Student: The target is protein MIX23 from Neoptera: MAAVDSTECLDFLQFQDILKKMRELDDKIIYTLNVTLPTESFKSQNDSSTACKELYGQLQQSFDKREKAIQKCINFSRNKVIDLKKLKESNGENMDVIKALRKEQSKTNIFEEVVKDKTSKVLYERCRMHYVPPNFNI

The starting nanobody is: QLQLVESGGGLVQAGGSMRLSCAASGSSSTSGWGWHRQAPGKQRELVAAITSTNIYYDDSVKGRFTISRDNTKNTVYLQMNSLKVEDTAVYYCARLRSDYFGVEPYWGQGTQVTVSS

Predicted structure:
């Protein structure tokens, strides 16, 4: 939860910007892959296997961080709706705004899986001759 | 290269059912499907989406529409039950793809669904 605070969850544009910045870590991982495995002639298989194992670990950490940020904001928005109902607030506009925000956050959760699958496939295709983690699904 | 062909649309009475199909041909690096619709004078909106681990439905269709897929046929389906006149729209299937900053669909040409009262 360290990457997103509660006020950032309430501003969807700010939330999207934070996710965009977190996804830049995926690009840095792919860049490292390209620098580390630029050719396959004469590179040690042990060095390539170790590099691929480390990159899969970094990618998993990047995915976990984003997943936790998205779930934090989904949970926050759900709890906000509950709290507004308990206070018997007559401000239906605030309720409608929070419900719309939760809808957009839920769509973001679905689309994040598409982003993760793309990056995972790139890493798999480059590392399959060197290292593939147990239980890796494409 | 990627081609998406929707089928199954048509005219149906309110309260009826209809099943849309969309088959993909060509190569794609994406793992997700979406169904969108565009009613006259309105913007295209996401109705349902399916990935390997998640399903999304718009609130207006929850409990009435079911998205499903058949990976062996590279096909996605939308089962639409208890149809209402406000469901009248052109329905587009999409393969969801990502770029650096988000997800952009590959679109089909659409199929008309008309619900009469």
């Amino acid at each position: 939860m360290a990457a997103v605070d509660s006020t950032e969850c309430l501003d969807f544009l700010q939330f999207q910007d934070i996710l965009k910045k977190m996804r830049e870590l995926d690009d840095k991982i792919i860049y490292t892959l390209n620098v580390t495995l630029p050719t396959e002639s004469f590179k040690s298989q042990n060095d390539s296997s170790t590099a691929c194992k480390e990159l899969y670990g970094q990618l998993q950490q990047s995915f976990d961080k984003r997943e936790k940020a998205i779930q934090k904001c989904i949970n926050f928005s759900r709890n906000k709706v509950i709290d507004l109902k308990k206070l018997k607030e007559s401000n239906g506009e605030n309720m409608d705004v929070i419900k719309a925000l939760r809808k957009e956050q839920s769509k973001t959760n679905i689309f994040e899986e598409v982003v993760k699958d793309k990056t995972s496939k790139v890493l798999y295709e480059r590392c399959r001759m060197h290292y593939v983690p147990p239980n890796f699904n494409i | 290269q990627l081609q998406l062909v929707e089928s199954g649309g048509g005219l149906v009475q309110a309260g009826g059912s209809m099943r849309l199909s969309c088959a993909a041909s060509g190569s794609s690096s994406t793992s997700g499907w979406g169904w969108h619709r565009q009613a006259p004078g309105k913007q295209r909106e996401l109705v349902a989406a399916i990935t390997s681990t998640n399903i999304y439905y718009d609130d207006s269709v929850k409990g009435r529409f079911t998205i499903s897929r058949d990976n062996t046929k590279n096909t996605v389906y939308l089962q639409m039950n208890s149809l209402k006149v406000e469901d009248t729209a052109v329905y587009y299937c999409a393969r969801l793809r990502s770029d650096y900053f988000g997800v952009e669909p590959y679109w089909g040409q659409g199929t008309q669904v008309t619900v009469s009262s």

Every structure and every effect on binding discussed here is computed rather than measured. What does the binder mutation S98F do?

Tutor: It underperforms the starting design by a wide margin in silico. In CDR3, S98 lies against the target's helical residues V114, V115 and K118, and makes a backbone hydrogen bond with K118. With phenylalanine there, no reliable binding pose emerges. The ring is probably too large for the space that serine occupies.

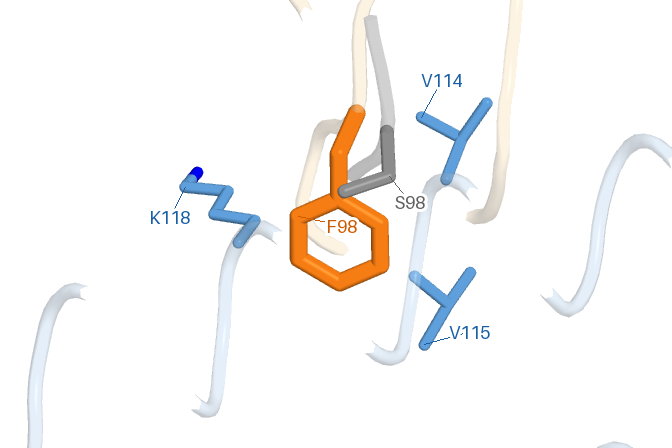
The S98F site, with the old side chain in gray, the new one in orange, and target residues V114, V115 and K118 in blue. In every panel, a dashed line is a polar contact in that particular model; the text counts only contacts that most of the models share.

Student: What about A49I, in CDR2?

Tutor: This variant heavily underperforms the start in silico. A49 only grazes the target's I110, so a larger hydrophobic group might seem a way to add packing. Yet the variant cannot be placed on the target with confidence, which suggests there is little room for a branched side chain.

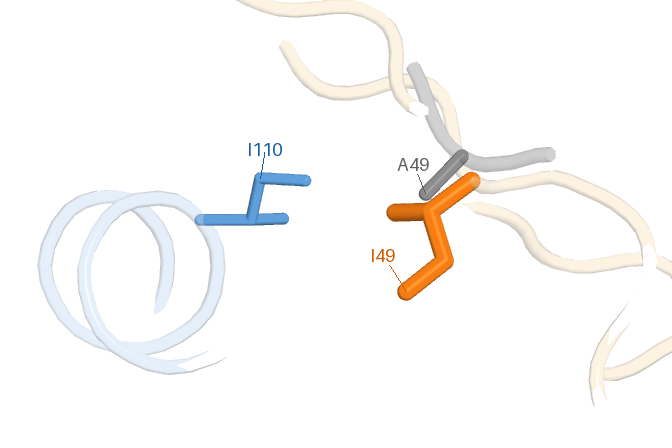
A49I is shown beside target residue I110.

Student: How does N54S fare, in the same loop?

Tutor: In silico, it plainly underperforms. N54 both rests against the target's I110 and hydrogen bonds to E113. The pose becomes uncertain with serine, which is still polar but may be too short to do both jobs.

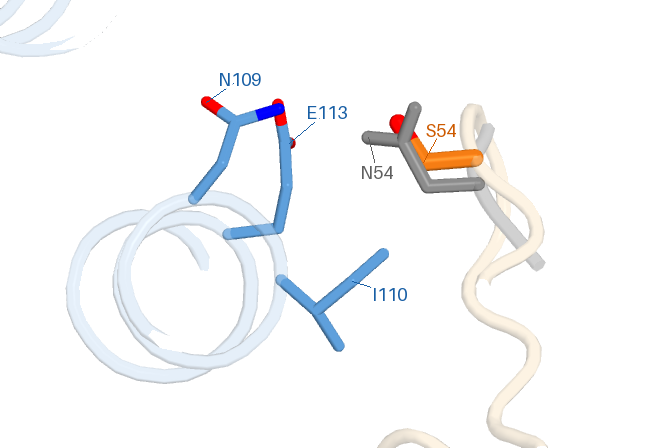
N54S appears with target residues N109, I110 and E113.

Student: Back in CDR3, what happens with S98L?

Tutor: The predictions have it underperforming the start by a long way. Serine's close fit against the target's V114, V115 and K118 gives way to an unreliable pose. Leucine would ordinarily suit neighboring valines, so size is a likelier problem than chemistry.

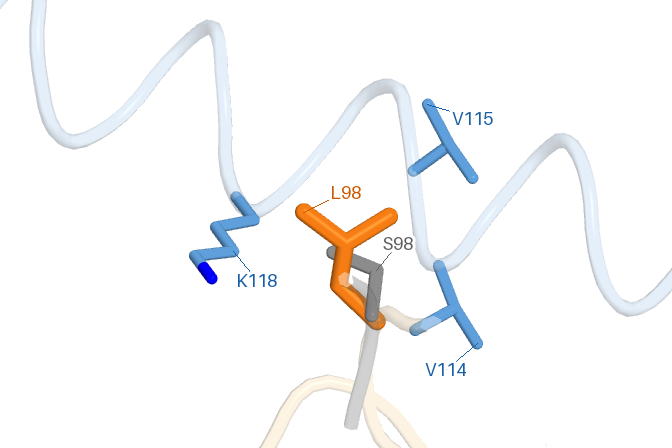
S98L is drawn with target residues V114, V115 and K118.

Student: And Y56D, in CDR2?

Tutor: It greatly underperforms in silico. Y56 packs against the target's K107 and I110, whereas the aspartate variant has no dependable placement. An acid could in principle pair with the lysine, but it likely gives up nonpolar contact with I110 and the lysine's hydrocarbon stem.

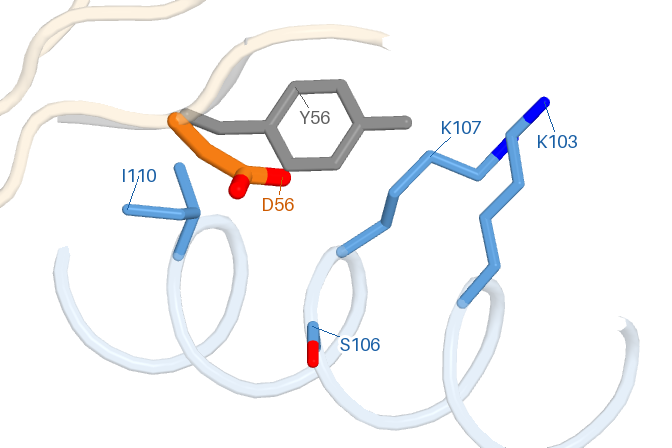
Y56D is laid onto the earlier design's pose, near target residues K103, S106, K107 and I110.

Student: What does Y56G do at that position?

Tutor: Glycine also underperforms sharply in silico. It removes the side chain that covers the target's K107 and I110, and no convincing complex results. Since this mutation adds no charge, lost packing is a plausible explanation for both variants.

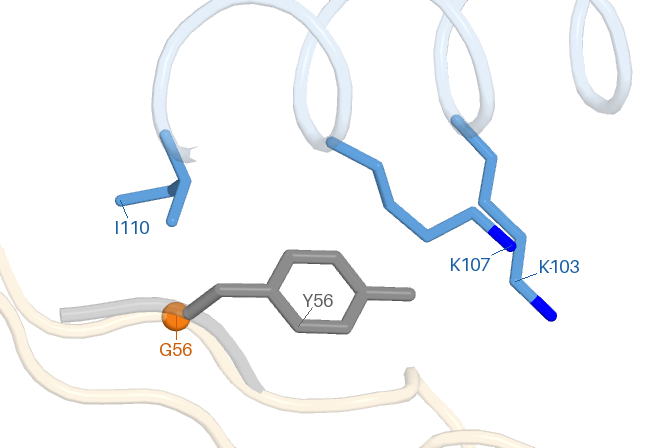
Y56G is overlaid on the earlier design's pose, with target residues K103, K107 and I110.

Student: How about G32W, in CDR1?

Tutor: Computationally, it underperforms the start by a large amount. G32 just brushes the target's V114, and with tryptophan the binding geometry is uncertain. The indole may crowd the interface, or the loop may need a backbone shape that glycine allows.

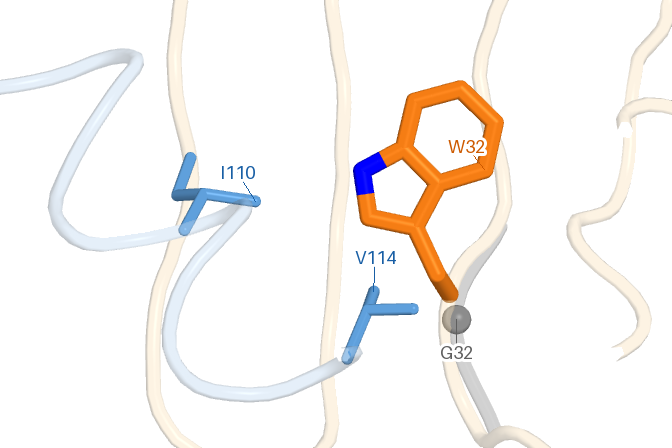
G32W is shown with target residues I110 and V114.

Student: What comes of L96W, in CDR3?

Tutor: That variant underperforms severely in silico. L96 sits on a hydrophobic patch formed by the target's F111 and V114. Tryptophan is hydrophobic too, but yields no trustworthy pose, so the patch seems to select for shape as well.

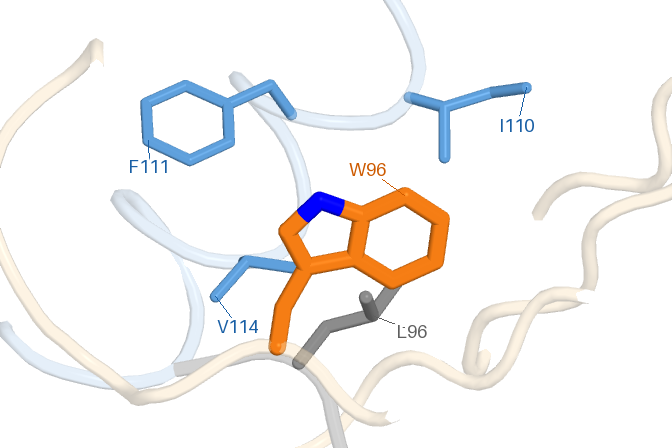
L96W appears beside target residues I110, F111 and V114.

Student: And S29T, in CDR1?

Tutor: It is about level with the start in silico and is not carried forward. Serine and threonine alike make only glancing contact with the target's K121. At the rim of the interface, an extra methyl group apparently matters little.

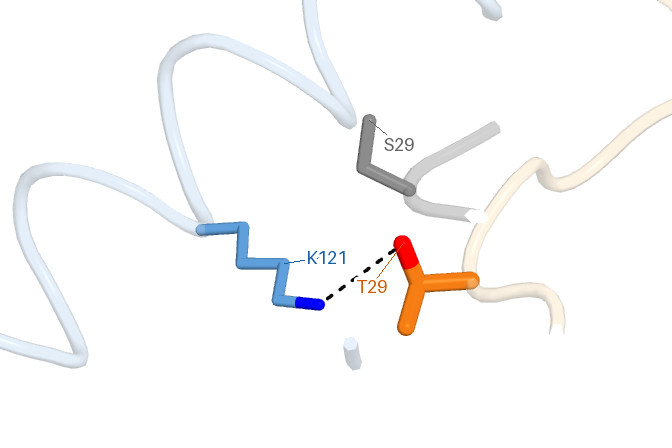
S29T is drawn near target residue K121.

Student: What about S31F, a little further along?

Tutor: Here the variant underperforms by a wide computed margin. S31 nestles against the target's D117, and with phenylalanine the binder has no well-defined position. A small hydroxyl group is presumably a better neighbor for that carboxylate than a bulky nonpolar ring.

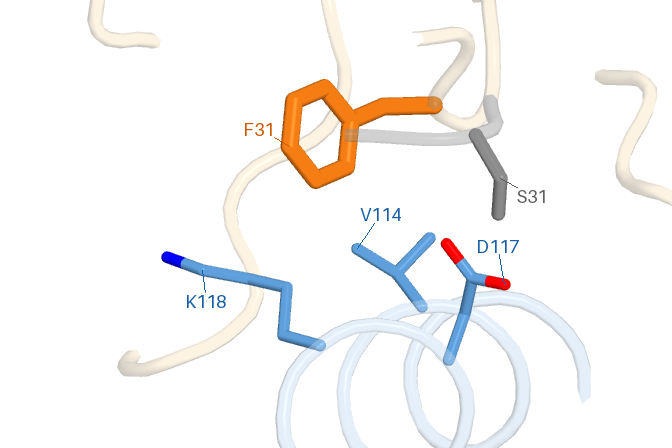
S31F is shown with target residues V114, D117 and K118.

Student: How does Y56I compare with the running best?

Tutor: It strongly underperforms in silico, so the running best is still the starting design. Tyrosine's packing against the target's K107 and I110 has no reliably modelled replacement. Being hydrophobic is evidently not enough here, and isoleucine, which branches close to the backbone, may lack the reach.

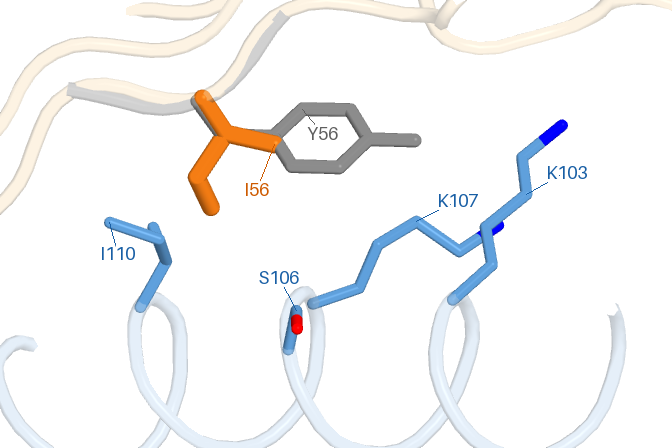
Y56I is laid onto the earlier design's pose, beside target residues K103, S106, K107 and I110.

Student: What does S98M do?

Tutor: Methionine underperforms heavily in silico. Despite its flexibility, it gives no credible pose in place of serine's fit against the target's V114, V115 and K118. Aromatic, branched and unbranched replacements all fare poorly, suggesting that the close approach and its backbone hydrogen bond need a small residue.

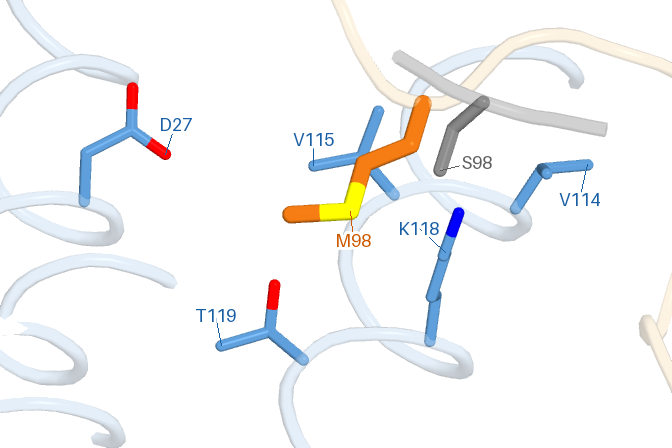
S98M appears among target residues D27, V114, V115, K118 and T119.

Student: And Y56M?

Tutor: This variant outperforms the start by a large margin in silico and becomes the running best. M56 keeps tyrosine's contacts with the target's K107 and I110 and also reaches S106. Elsewhere, the target's K103 gains a salt bridge with binder framework residue E45, a backbone hydrogen bond with binder L46, and packing from binder D58.

A long, flexible, nonpolar chain may follow the helix surface better than a rigid ring and let the neighboring framework settle closer. Aspartate, glycine and isoleucine all lack that reach.

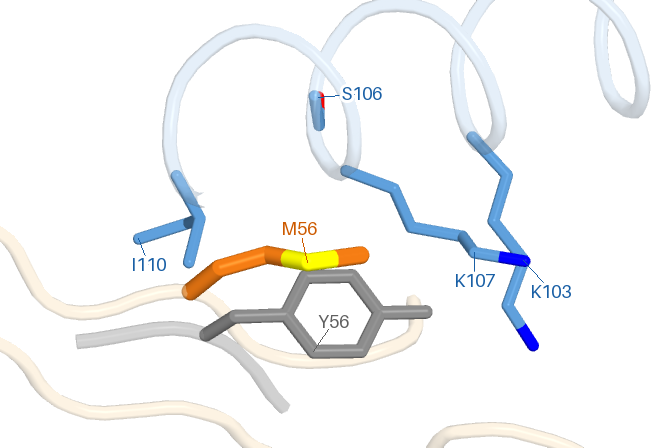
Y56M is shown with target residues K103, S106, K107 and I110.

Student: With M56 in place, what happens with L96V?

Tutor: It greatly underperforms the running best in silico, so leucine stays. L96 covers the target's F111 and V114, while the valine variant cannot be positioned reliably. Valine is probably too short and tryptophan too bulky, leaving leucine as the best fit of those tried.

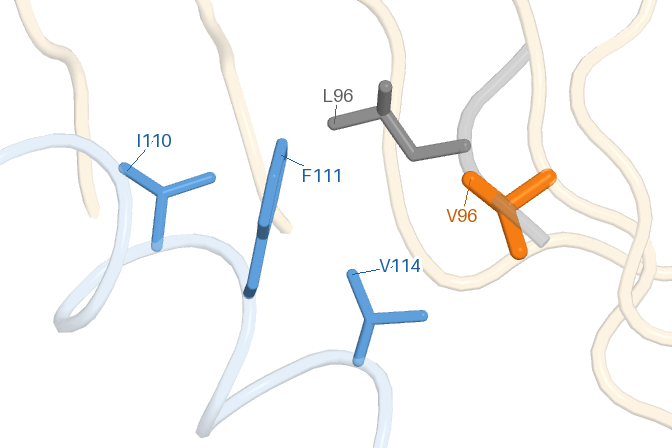
L96V is overlaid on the earlier design's pose, with target residues I110, F111 and V114.

Student: What about S52R, in CDR2?

Tutor: In silico it clearly outperforms the running best, and the mutation is kept alongside Y56M. S52 hydrogen bonds to the target's E113, with a backbone bond as well. Arginine retains the backbone bond and forms salt bridges with both E113 and D117. These acids lie about a helical turn apart, and a long, positively charged side chain that spans them likely explains the gain.

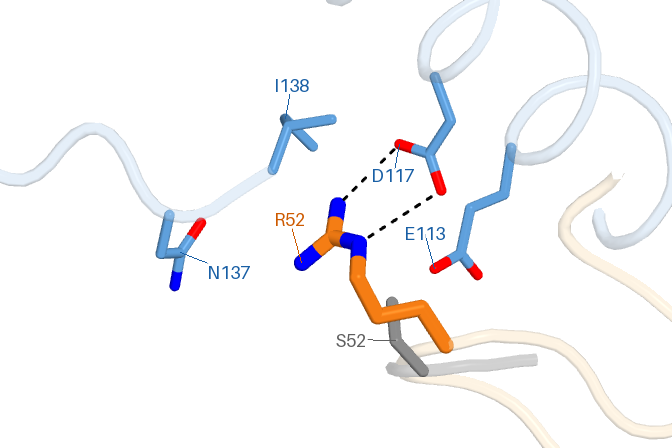
S52R is drawn with target residues E113, D117, N137 and I138.

Student: Which design is best overall?

Tutor: The one carrying Y56M and S52R. It far outperforms the start in silico, though its predicted interface is only moderately confident. Its sequence is: QLQLVESGGGLVQAGGSMRLSCAASGSSSTSGWGWHRQAPGKQRELVAAITRTNIMYDDSVKGRFTISRDNTKNTVYLQMNSLKVEDTAVYYCARLRSDYFGVEPYWGQGTQVTVSS

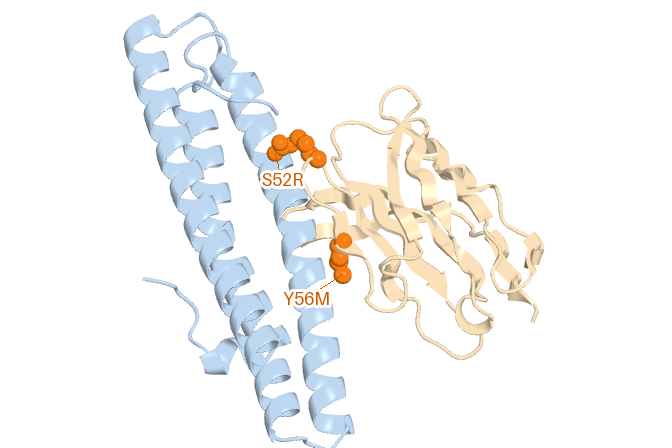
The whole final complex shows the target in pale blue and the binder in pale orange, with the side chains from S52R and Y56M as orange spheres.

Student: So what does this target want from a binder?

Tutor: The predictions favor a close fit along a helical surface with a hydrophobic middle and charged flanks. In the middle, they favor methionine at binder position 56 against the target's S106, K107 and I110, and leucine at 96 against F111 and V114. Binder V103 shares that patch, though no variant tests it.

On one flank, they favor arginine at 52 for the target's E113 and D117, with binder T51, T53 and N54 hydrogen bonding to E113. On the other, binder E45 and D58 pair with the target's K103 in the model.

They also favor keeping binder positions 31, 32, 49 and 98 small. The changes to avoid are adding hydrophobic bulk at those sites, shortening N54, putting a short side chain at 56, and making L96 either larger or smaller.